# Designing a nanobody against a Listeriaceae thioredoxin

The binder covered a patch of a Listeriaceae thioredoxin where helices, a short loop and the edge of a sheet met. That surface mixed aromatic and other nonpolar side chains with acidic residues and arginines.

Target sequence: MTSIEIKSLEEFQNHMASEELVYVDFWKDNCPNCKMLDLSFQEFNNSAQAEKVKVLKVKLEEMGENFFFEQDIRQTPTLVLYKGGEELTRLNGFIPPNKIEEILEQNA

Starting nanobody (VHH): EVQLVESGGGLVQAGESLRLSCAASGSLSSYQSPGWYRQPPGKQREGVAAITNNNSTEYAESVKGRFAISKANAKNTVYLQMNSLRPEDTAVYYCKVRRGIVSYWGQGTQVTVSS

Co-folded model of the target and the binder:
């Protein structure tokens, strides 16, 4: 899967303008569940489904609290699935790899 | 694009209640995370309450147990019931909704709580 660290609003918006399926991982430093979600994505990357989705890594310390506020992110990690700029679903906290795959299948 | 119009603000005494309404110009069910925000005099805008995924509600710690957010999709309206008001609740109150990555804000309604 393609994984991209987002460093600006313009970058974020550009990726959202595509018709692709996009996971966004909203995360922060000193976040044990964020590290667990990274491990879930490492395992998910072994799946055939991993080539169907792009993952954007959006960091609180990089993008700012106001940006997270505007996106209604109130805890980390928060995982959101988008298609064509439309939000399909969001989940808070640790998400195991089989759930990452299941969500993608249900919305593909 | 949706337009949001807040109403129900005004001057009240501490301990009284107010109910704010936010009328949306389009189908409210097409938007995520309807919420209320406030800007106290001379301070930054802060979150007050929101309806999250699966119709769960979230509140700022300072308003928990006193404020209640709700929505009526058939009326395209979001509400904020504000009970046991305090002078510290004095602010311009804004509603916000989101679709995808874009947030839409109302113009705000003034709430003033005198002691």
């Amino acid at each position: 899967m393609t994984s991209i660290e987002i460093k600006s609003l313009e970058e974020f918006q550009n990726h959202m303008a595509s018709e692709e399926l996009v996971y966004v991982d909203f995360w922060k430093d000193n976040c044990p569940n964020c590290k667990m979600l990274d491990l879930s994505f490492q395992e998910f990357n072994n799946s055939a489904q991993a080539e169907k989705v792009k993952v954007l890594k959006v960091k609180l310390e990089e993008m700012g609290e106001n940006f997270f506020f505007e996106q209604d992110i109130r805890q980390t990690p928060t995982l959101v699935l988008y298609k064509g700029g439309e939000e399909l679903t969001r989940l808070n906290g640790f998400i195991p790899p089989n759930k990452i795959e299941e969500i993608l299948e249900q919305n593909a | 694009e949706v337009q949001l119009v807040e109403s129900g603000g005004g001057l009240v005494q501490a301990g009284e209640s107010l109910r704010l309404s936010c009328a949306a110009s389009g189908s409210l069910s097409s938007y995520q995370s309807p919420g209320w925000y406030r800007q106290p005099p001379g301070k930054q805008r802060e979150g007050v309450a929101a309806i999250t995924n699966n119709n769960s509600t979230e509140y700022a710690e300072s308003v928990k147990g006193r404020f209640a957010i709700s929505k009526a999709n058939a009326k395209n309206t979001v509400y904020l019931q504000m009970n046991s008001l305090r002078p510290e609740d004095t602010a311009v109150y804004y509603c916000k909704v989101r679709r995808g990555i874009v947030s839409y804000w109302g113009q705000g309604t003034q709430v003033t709580v005198s002691s």

All structures and outcomes here were computed by comparing modelled interfaces, and none was measured. Each step made one substitution in the incumbent, the best design up to that point. Numbering runs sequentially along each chain and follows no antibody scheme.

## Step 1: R to K at position 98

The binder's R98, in CDR3, packed against the target's Q71 and D72 and formed salt bridges with D72 and E87, close to the like-charged R90. With lysine there, the binder was predicted to hold the target far less firmly, and the starting design stayed.

The variant had no reliable docked pose. Positive charge alone was evidently not enough, perhaps because arginine's broad guanidinium group can span two carboxylates more readily than lysine's single amine.

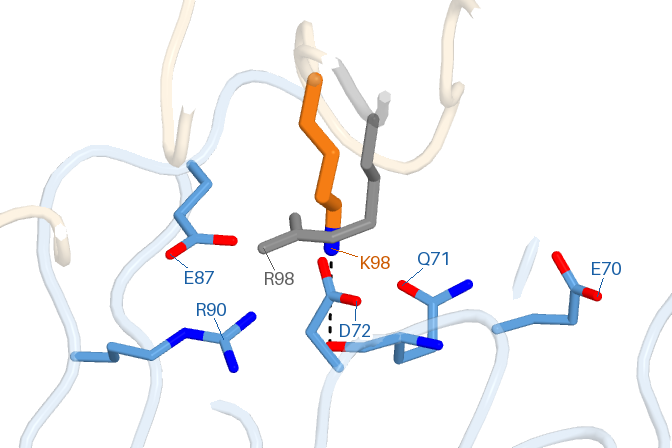
R to K at position 98 near the target's Q71, D72, E87 and R90, with the old side chain gray, the new one orange and target residues blue. In every panel, a dashed line is a polar contact in that particular model; the description keeps to bonds found in a majority of the models.

## Step 2: S to R at position 103

S103, also in the binder's CDR3, hydrogen-bonded to both the side chain and the backbone of the target's E70. The predicted effect of arginine on binding was a large reduction, and it was dropped.

No dependable pose emerged. Although arginine complements glutamate in charge, it was probably too long to reproduce the close bonds of a small hydroxyl.

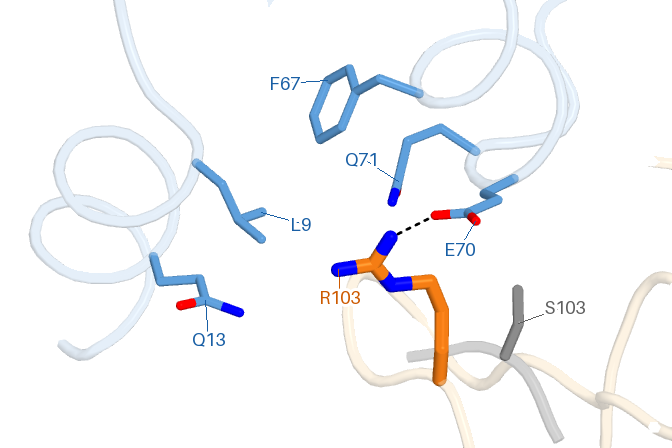
S to R at position 103, with the target's Q13, F67, E70 and Q71.

## Step 3: S to D at position 103

The same serine, with its two bonds to the target's E70, was next replaced by aspartate. Predicted affinity fell far below the incumbent's, so serine remained.

This complex could not be modelled with confidence either. Aspartate normally cannot donate a side-chain hydrogen bond and would face another acid. Both charged replacements having lost, the position seemed to suit a small, neutral donor.

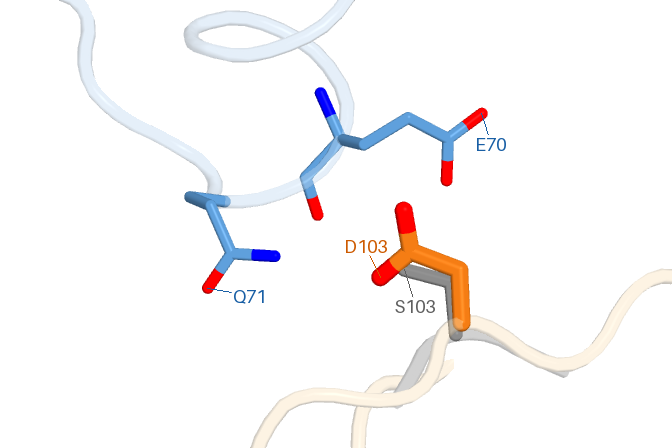
S to D at position 103, laid onto the earlier design's pose beside the target's E70 and Q71.

## Step 4: P to V at position 34

P34, in the binder's CDR1, had no steady contact with the target. The valine variant was predicted to bind more avidly and became the incumbent.

Valine made no steady contact either, but the interface shifted. The binder's S33 went from packing against the target's D72 to hydrogen-bonding with it. Framework Y37 gave up hydrogen bonds to the target's D72 and R74 and packed against E70, while framework R45 gained a backbone hydrogen bond to the target's N66. Valine suits strands and restores the backbone NH that proline lacks, so it may have helped indirectly by reseating this face of the nanobody.

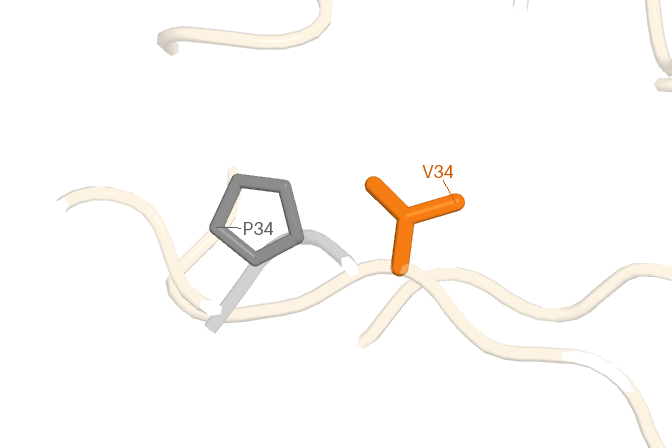
P to V at position 34, with no target residue close enough to be drawn.

## Step 5: I to L at position 101

In the new incumbent, CDR3 residue I101 nestled against the target's F12, M16, Y82 and G85, and its backbone hydrogen-bonded to that of G85. Leucine was predicted to be highly detrimental to binding and was not kept.

The model found no convincing pose. Since the two residues share size and nonpolar character, isoleucine's branch next to the backbone probably mattered, for fitting the patch or for shaping the loop.

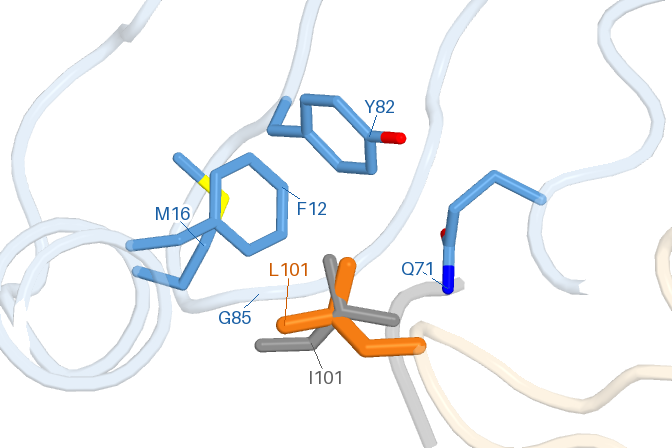
I to L at position 101 among the target's F12, M16, Y82 and G85.

## Step 6: G to M at position 100

The binder's G100 only grazed the target's Q71, Y82, G85, E86 and E87. With methionine, the modelled binder held the target much less firmly, and glycine stayed.

The variant's placement was too uncertain to assign contacts. Glycine's light touch may have reflected a close approach with no room for a side chain, or a backbone turn that other residues adopt poorly.

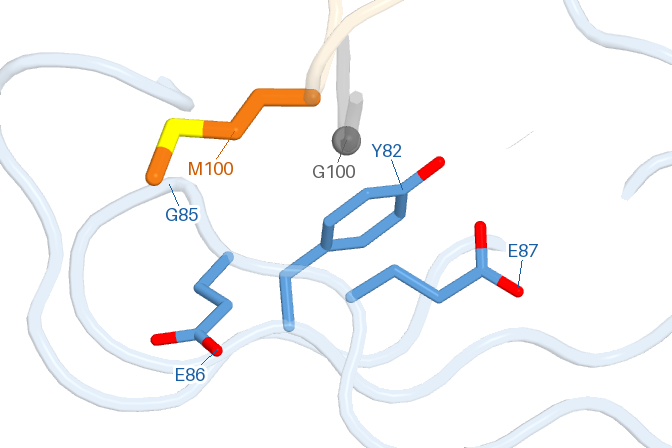
G to M at position 100, with the target's Y82, G85, E86 and E87.

## Step 7: R to V at position 98

Valine replaced the binder's arginine that bridged the target's D72 and E87. Judged against the incumbent, the computed effect was a steep reduction in binding, so R98 was retained.

No trustworthy pose was obtained. A short hydrocarbon can form neither salt bridge, and it probably left both acids without a partner.

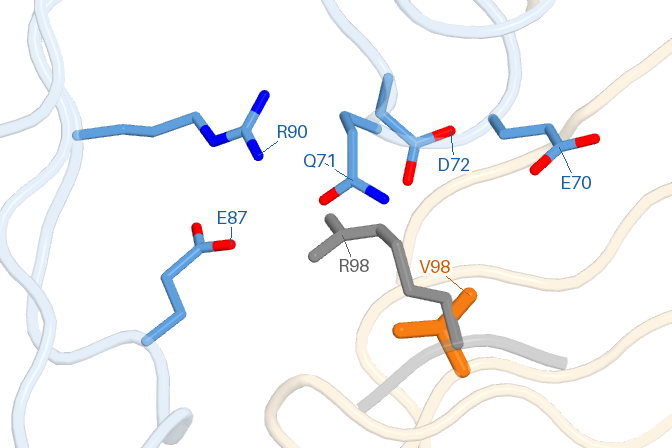
R to V at position 98, laid onto the earlier design's pose near the target's Q71, D72, E87 and R90.

## Step 8: R to N at position 98

Asparagine was then placed at the same site between the target's D72 and E87. Modelled affinity decreased sharply, leaving the incumbent unchanged.

Again the docking was uncertain. An amide can donate hydrogen bonds, but asparagine presumably lacked the reach and charge to link the two carboxylates.

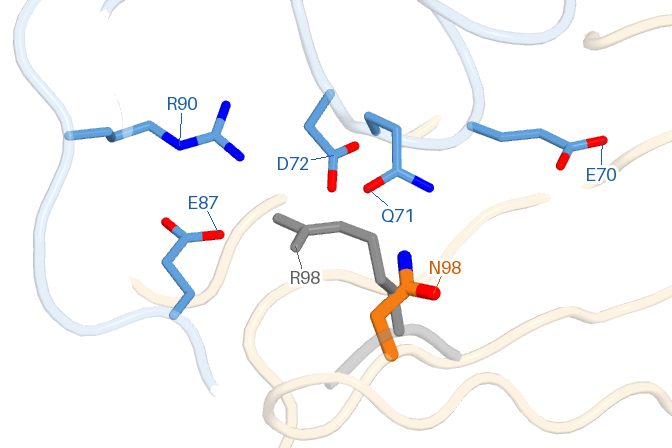
N in place of R at position 98, overlaid on the earlier pose with the target's Q71, D72, E87 and R90.

## Step 9: R to T at position 99

The binder's R99 lay against the target's E86 and formed a salt bridge with it. The threonine variant was expected to bind far less avidly and was set aside.

It produced no reliable complex. Losing the charge pair was the simplest explanation, although threonine's branched side chain could also have disturbed the loop.

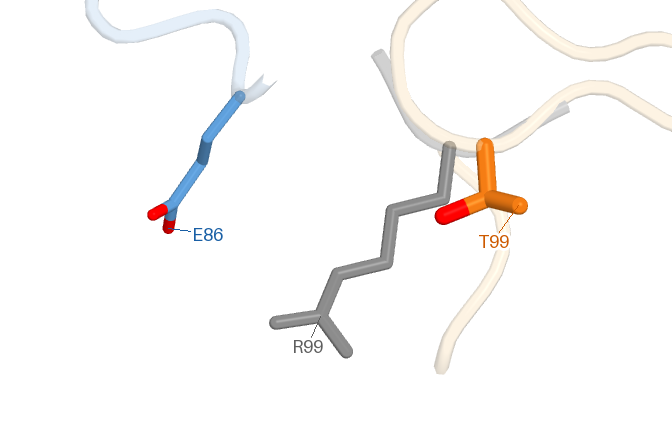
R to T at position 99 beside the target's E86.

## Step 10: I to K at position 101

Lysine replaced the binder's isoleucine that rested on the target's F12, M16, Y82 and G85. It was predicted to be very harmful to binding, and I101 stayed.

The model could not place the variant confidently. Burying a charge in a largely nonpolar patch would be costly, and lysine, like leucine, lacks isoleucine's branch near the backbone.

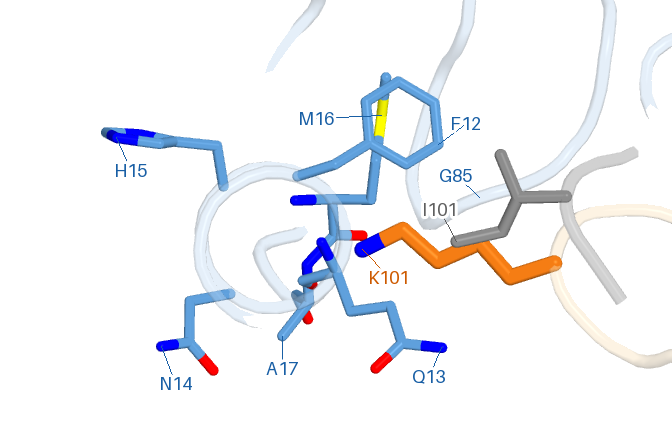
I to K at position 101, laid onto the earlier design's pose near the target's F12, Q13, M16 and G85.

## Step 11: S to H at position 33

In the incumbent, CDR1 residue S33 hydrogen-bonded to the target's D72. With histidine, the binder's predicted hold was much weaker, so serine was kept.

H33 packed against D72 without that bond. The binder's K96 gained a salt bridge to D72 and a hydrogen bond to the backbone of the target's F69, and I101 exchanged its backbone bond with the target's G85 for one with Q71. The Y37 and R45 contacts that had arrived with V34 disappeared. The bulkier ring may have pushed the binder back toward its starting arrangement.

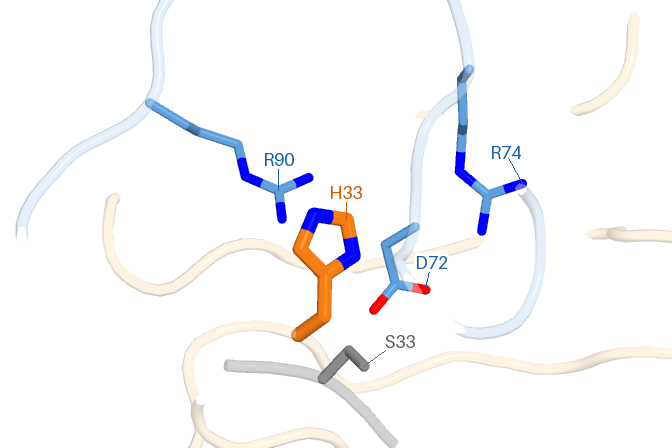
S to H at position 33, with the target's D72, R74 and R90.

## Step 12: G to S at position 100

Serine replaced the binder's glycine that skimmed the target's Q71, Y82 and G85 to E87. The predicted effect was a large reduction in binding, and the incumbent stood.

Locally, S100 added contacts, bonding to the backbone of the target's G85 and E87 and packing against E86. The binder's K96 and I101 also gained the same bonds as in step 11. However, R99 stopped packing against E86, Y37 left E70, and R45 lost its bond to N66. Even a small side chain appeared to displace the binder at a cost that the new bonds did not repay.

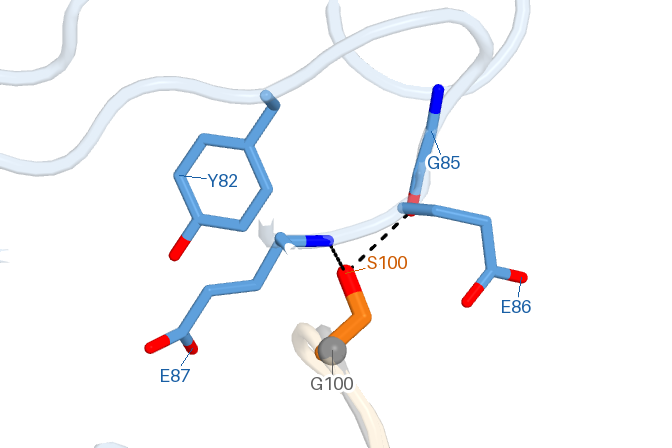
G to S at position 100 next to the target's Y82, G85, E86 and E87.

## Step 13: G to E at position 100

The same glycine, passing close to the target's G85, E86 and E87, was changed to glutamate. Computed affinity dropped far below the incumbent's, and G100 remained.

No credible pose was found. Repulsion from the two target acids may have contributed, but neutral methionine and serine had also lost, which pointed to a need for glycine's small size or backbone freedom.

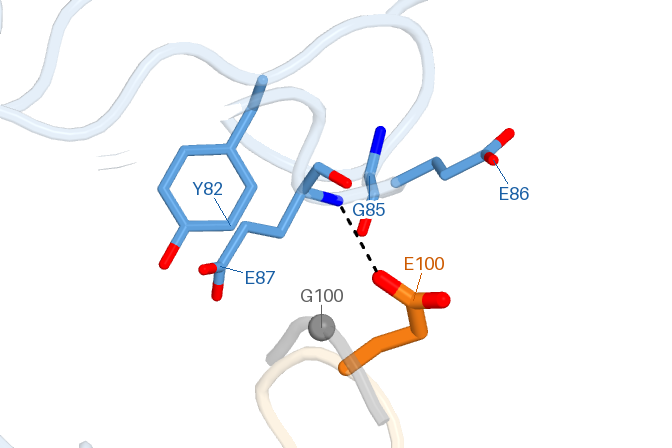
G to E at position 100, with the target's Y82, G85, E86 and E87.

## Step 14: N to D at position 54

N54, in the binder's CDR2, made no steady target contact. The aspartate variant was predicted to bind more avidly and took over as the incumbent, carrying V34 with it.

D54 likewise had no steady contact, and the only gain was that the binder's T52 packed against the target's D72. The contacts explained little, though a small shift of CDR2 or longer-range attraction to the target's arginines was possible.

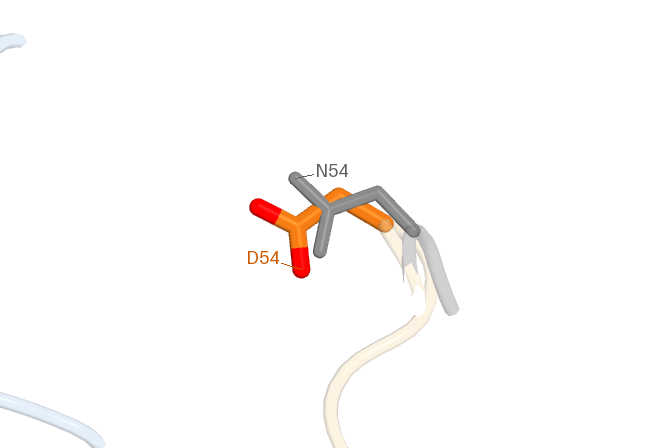
N to D at position 54, with no target residue near enough to be shown.

## Step 15: E to D at position 58

CDR2 residue E58 had formed a salt bridge with the target's R74 in the starting design, but by now simply packed against F69 and R74. Aspartate was predicted to be roughly neutral for binding and was not adopted.

The shorter D58 still touched R74 but no longer reached F69. This suggested that glutamate's contact with the ring had contributed little.

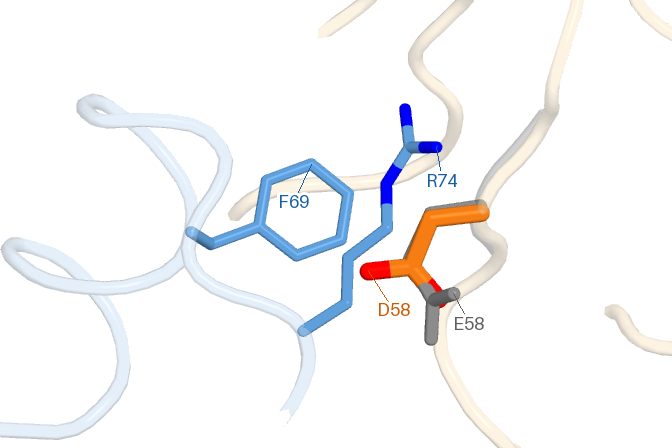
E to D at position 58 beside the target's F69 and R74.

## Step 16: E to M at position 58

Methionine replaced the same binder glutamate lying against the target's F69 and R74. With it, the binder was predicted to hold the target more firmly, and M58 joined V34 and D54 in a new incumbent.

M58 kept both contacts and added the target's D72 and I73. A flexible, uncharged chain probably fitted against the ring and adjoining loop better than either acid, while avoiding a negative charge near D72.

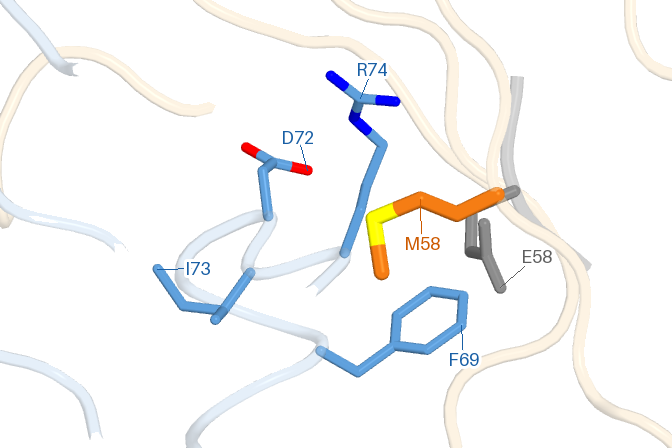
E to M at position 58, with the target's F69, D72, I73 and R74.

## Step 17: T to Y at position 57

T57, in the binder's CDR2, only brushed the target's R74. The computed effect of tyrosine on binding was about neutral, so threonine stayed.

Y57 was just as marginal a contact, suggesting that its ring found little to pack against. The binder's D54 gained a salt bridge with R74, without a clear overall benefit.

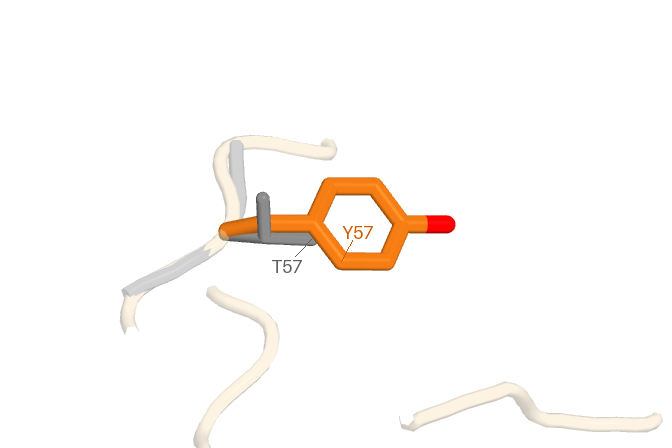
T to Y at position 57, with no target residue close enough to be drawn.

## Step 18: R to M at position 98

The binder's R98 still packed against the target's Q71 and bridged D72 and E87, near R90. With methionine, predicted affinity decreased greatly, and arginine was kept.

The variant had no dependable pose. Methionine offered length and removed the like-charge pairing with R90, but could not form salt bridges. Together with lysine, valine and asparagine, it suggested that the site needed the guanidinium group itself.

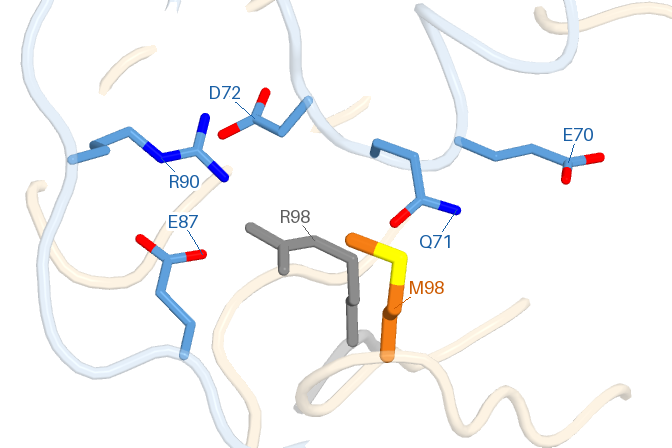
R to M at position 98 near the target's Q71, D72, E87 and R90.

## The resulting design

The best design overall came from step 16 and carried P to V at position 34, N to D at position 54 and E to M at position 58. Its interface was modelled with confidence, and it was predicted to bind far better than the starting nanobody.

Final sequence: EVQLVESGGGLVQAGESLRLSCAASGSLSSYQSVGWYRQPPGKQREGVAAITNDNSTMYAESVKGRFAISKANAKNTVYLQMNSLRPEDTAVYYCKVRRGIVSYWGQGTQVTVSS

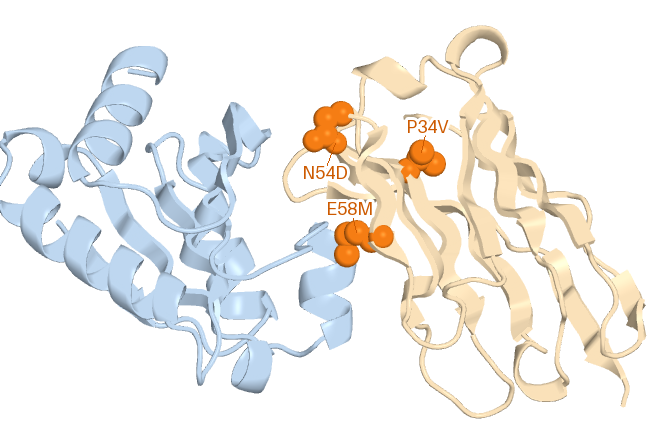
The whole final complex, with the target pale blue, the binder pale orange and the side chains that differ from the start as orange spheres.

## What this target wants from a binder

The predictions favored a closely fitted CDR3. The binder's R98 paired with the target's D72 and E87, R99 paired with E86, G100 let the loop pass close by, and I101 covered F12, M16 and Y82. In the starting design, position 103 suited serine over either charged replacement beside the target's E70.

Around the target's F69 to R74, the predictions favored a small hydroxyl at binder position 33 for D72 and a flexible nonpolar side chain at 58, with framework Y37 resting on F69 and E70. Valine at 34 and aspartate at 54 helped without steady contacts of their own.

The predictions argued against any side chain at 100, bulk at 33, charge at 103 and loss of either CDR3 arginine. Even lysine at 98 and leucine at 101 were poorly tolerated, and all the predicted gains came from outside CDR3.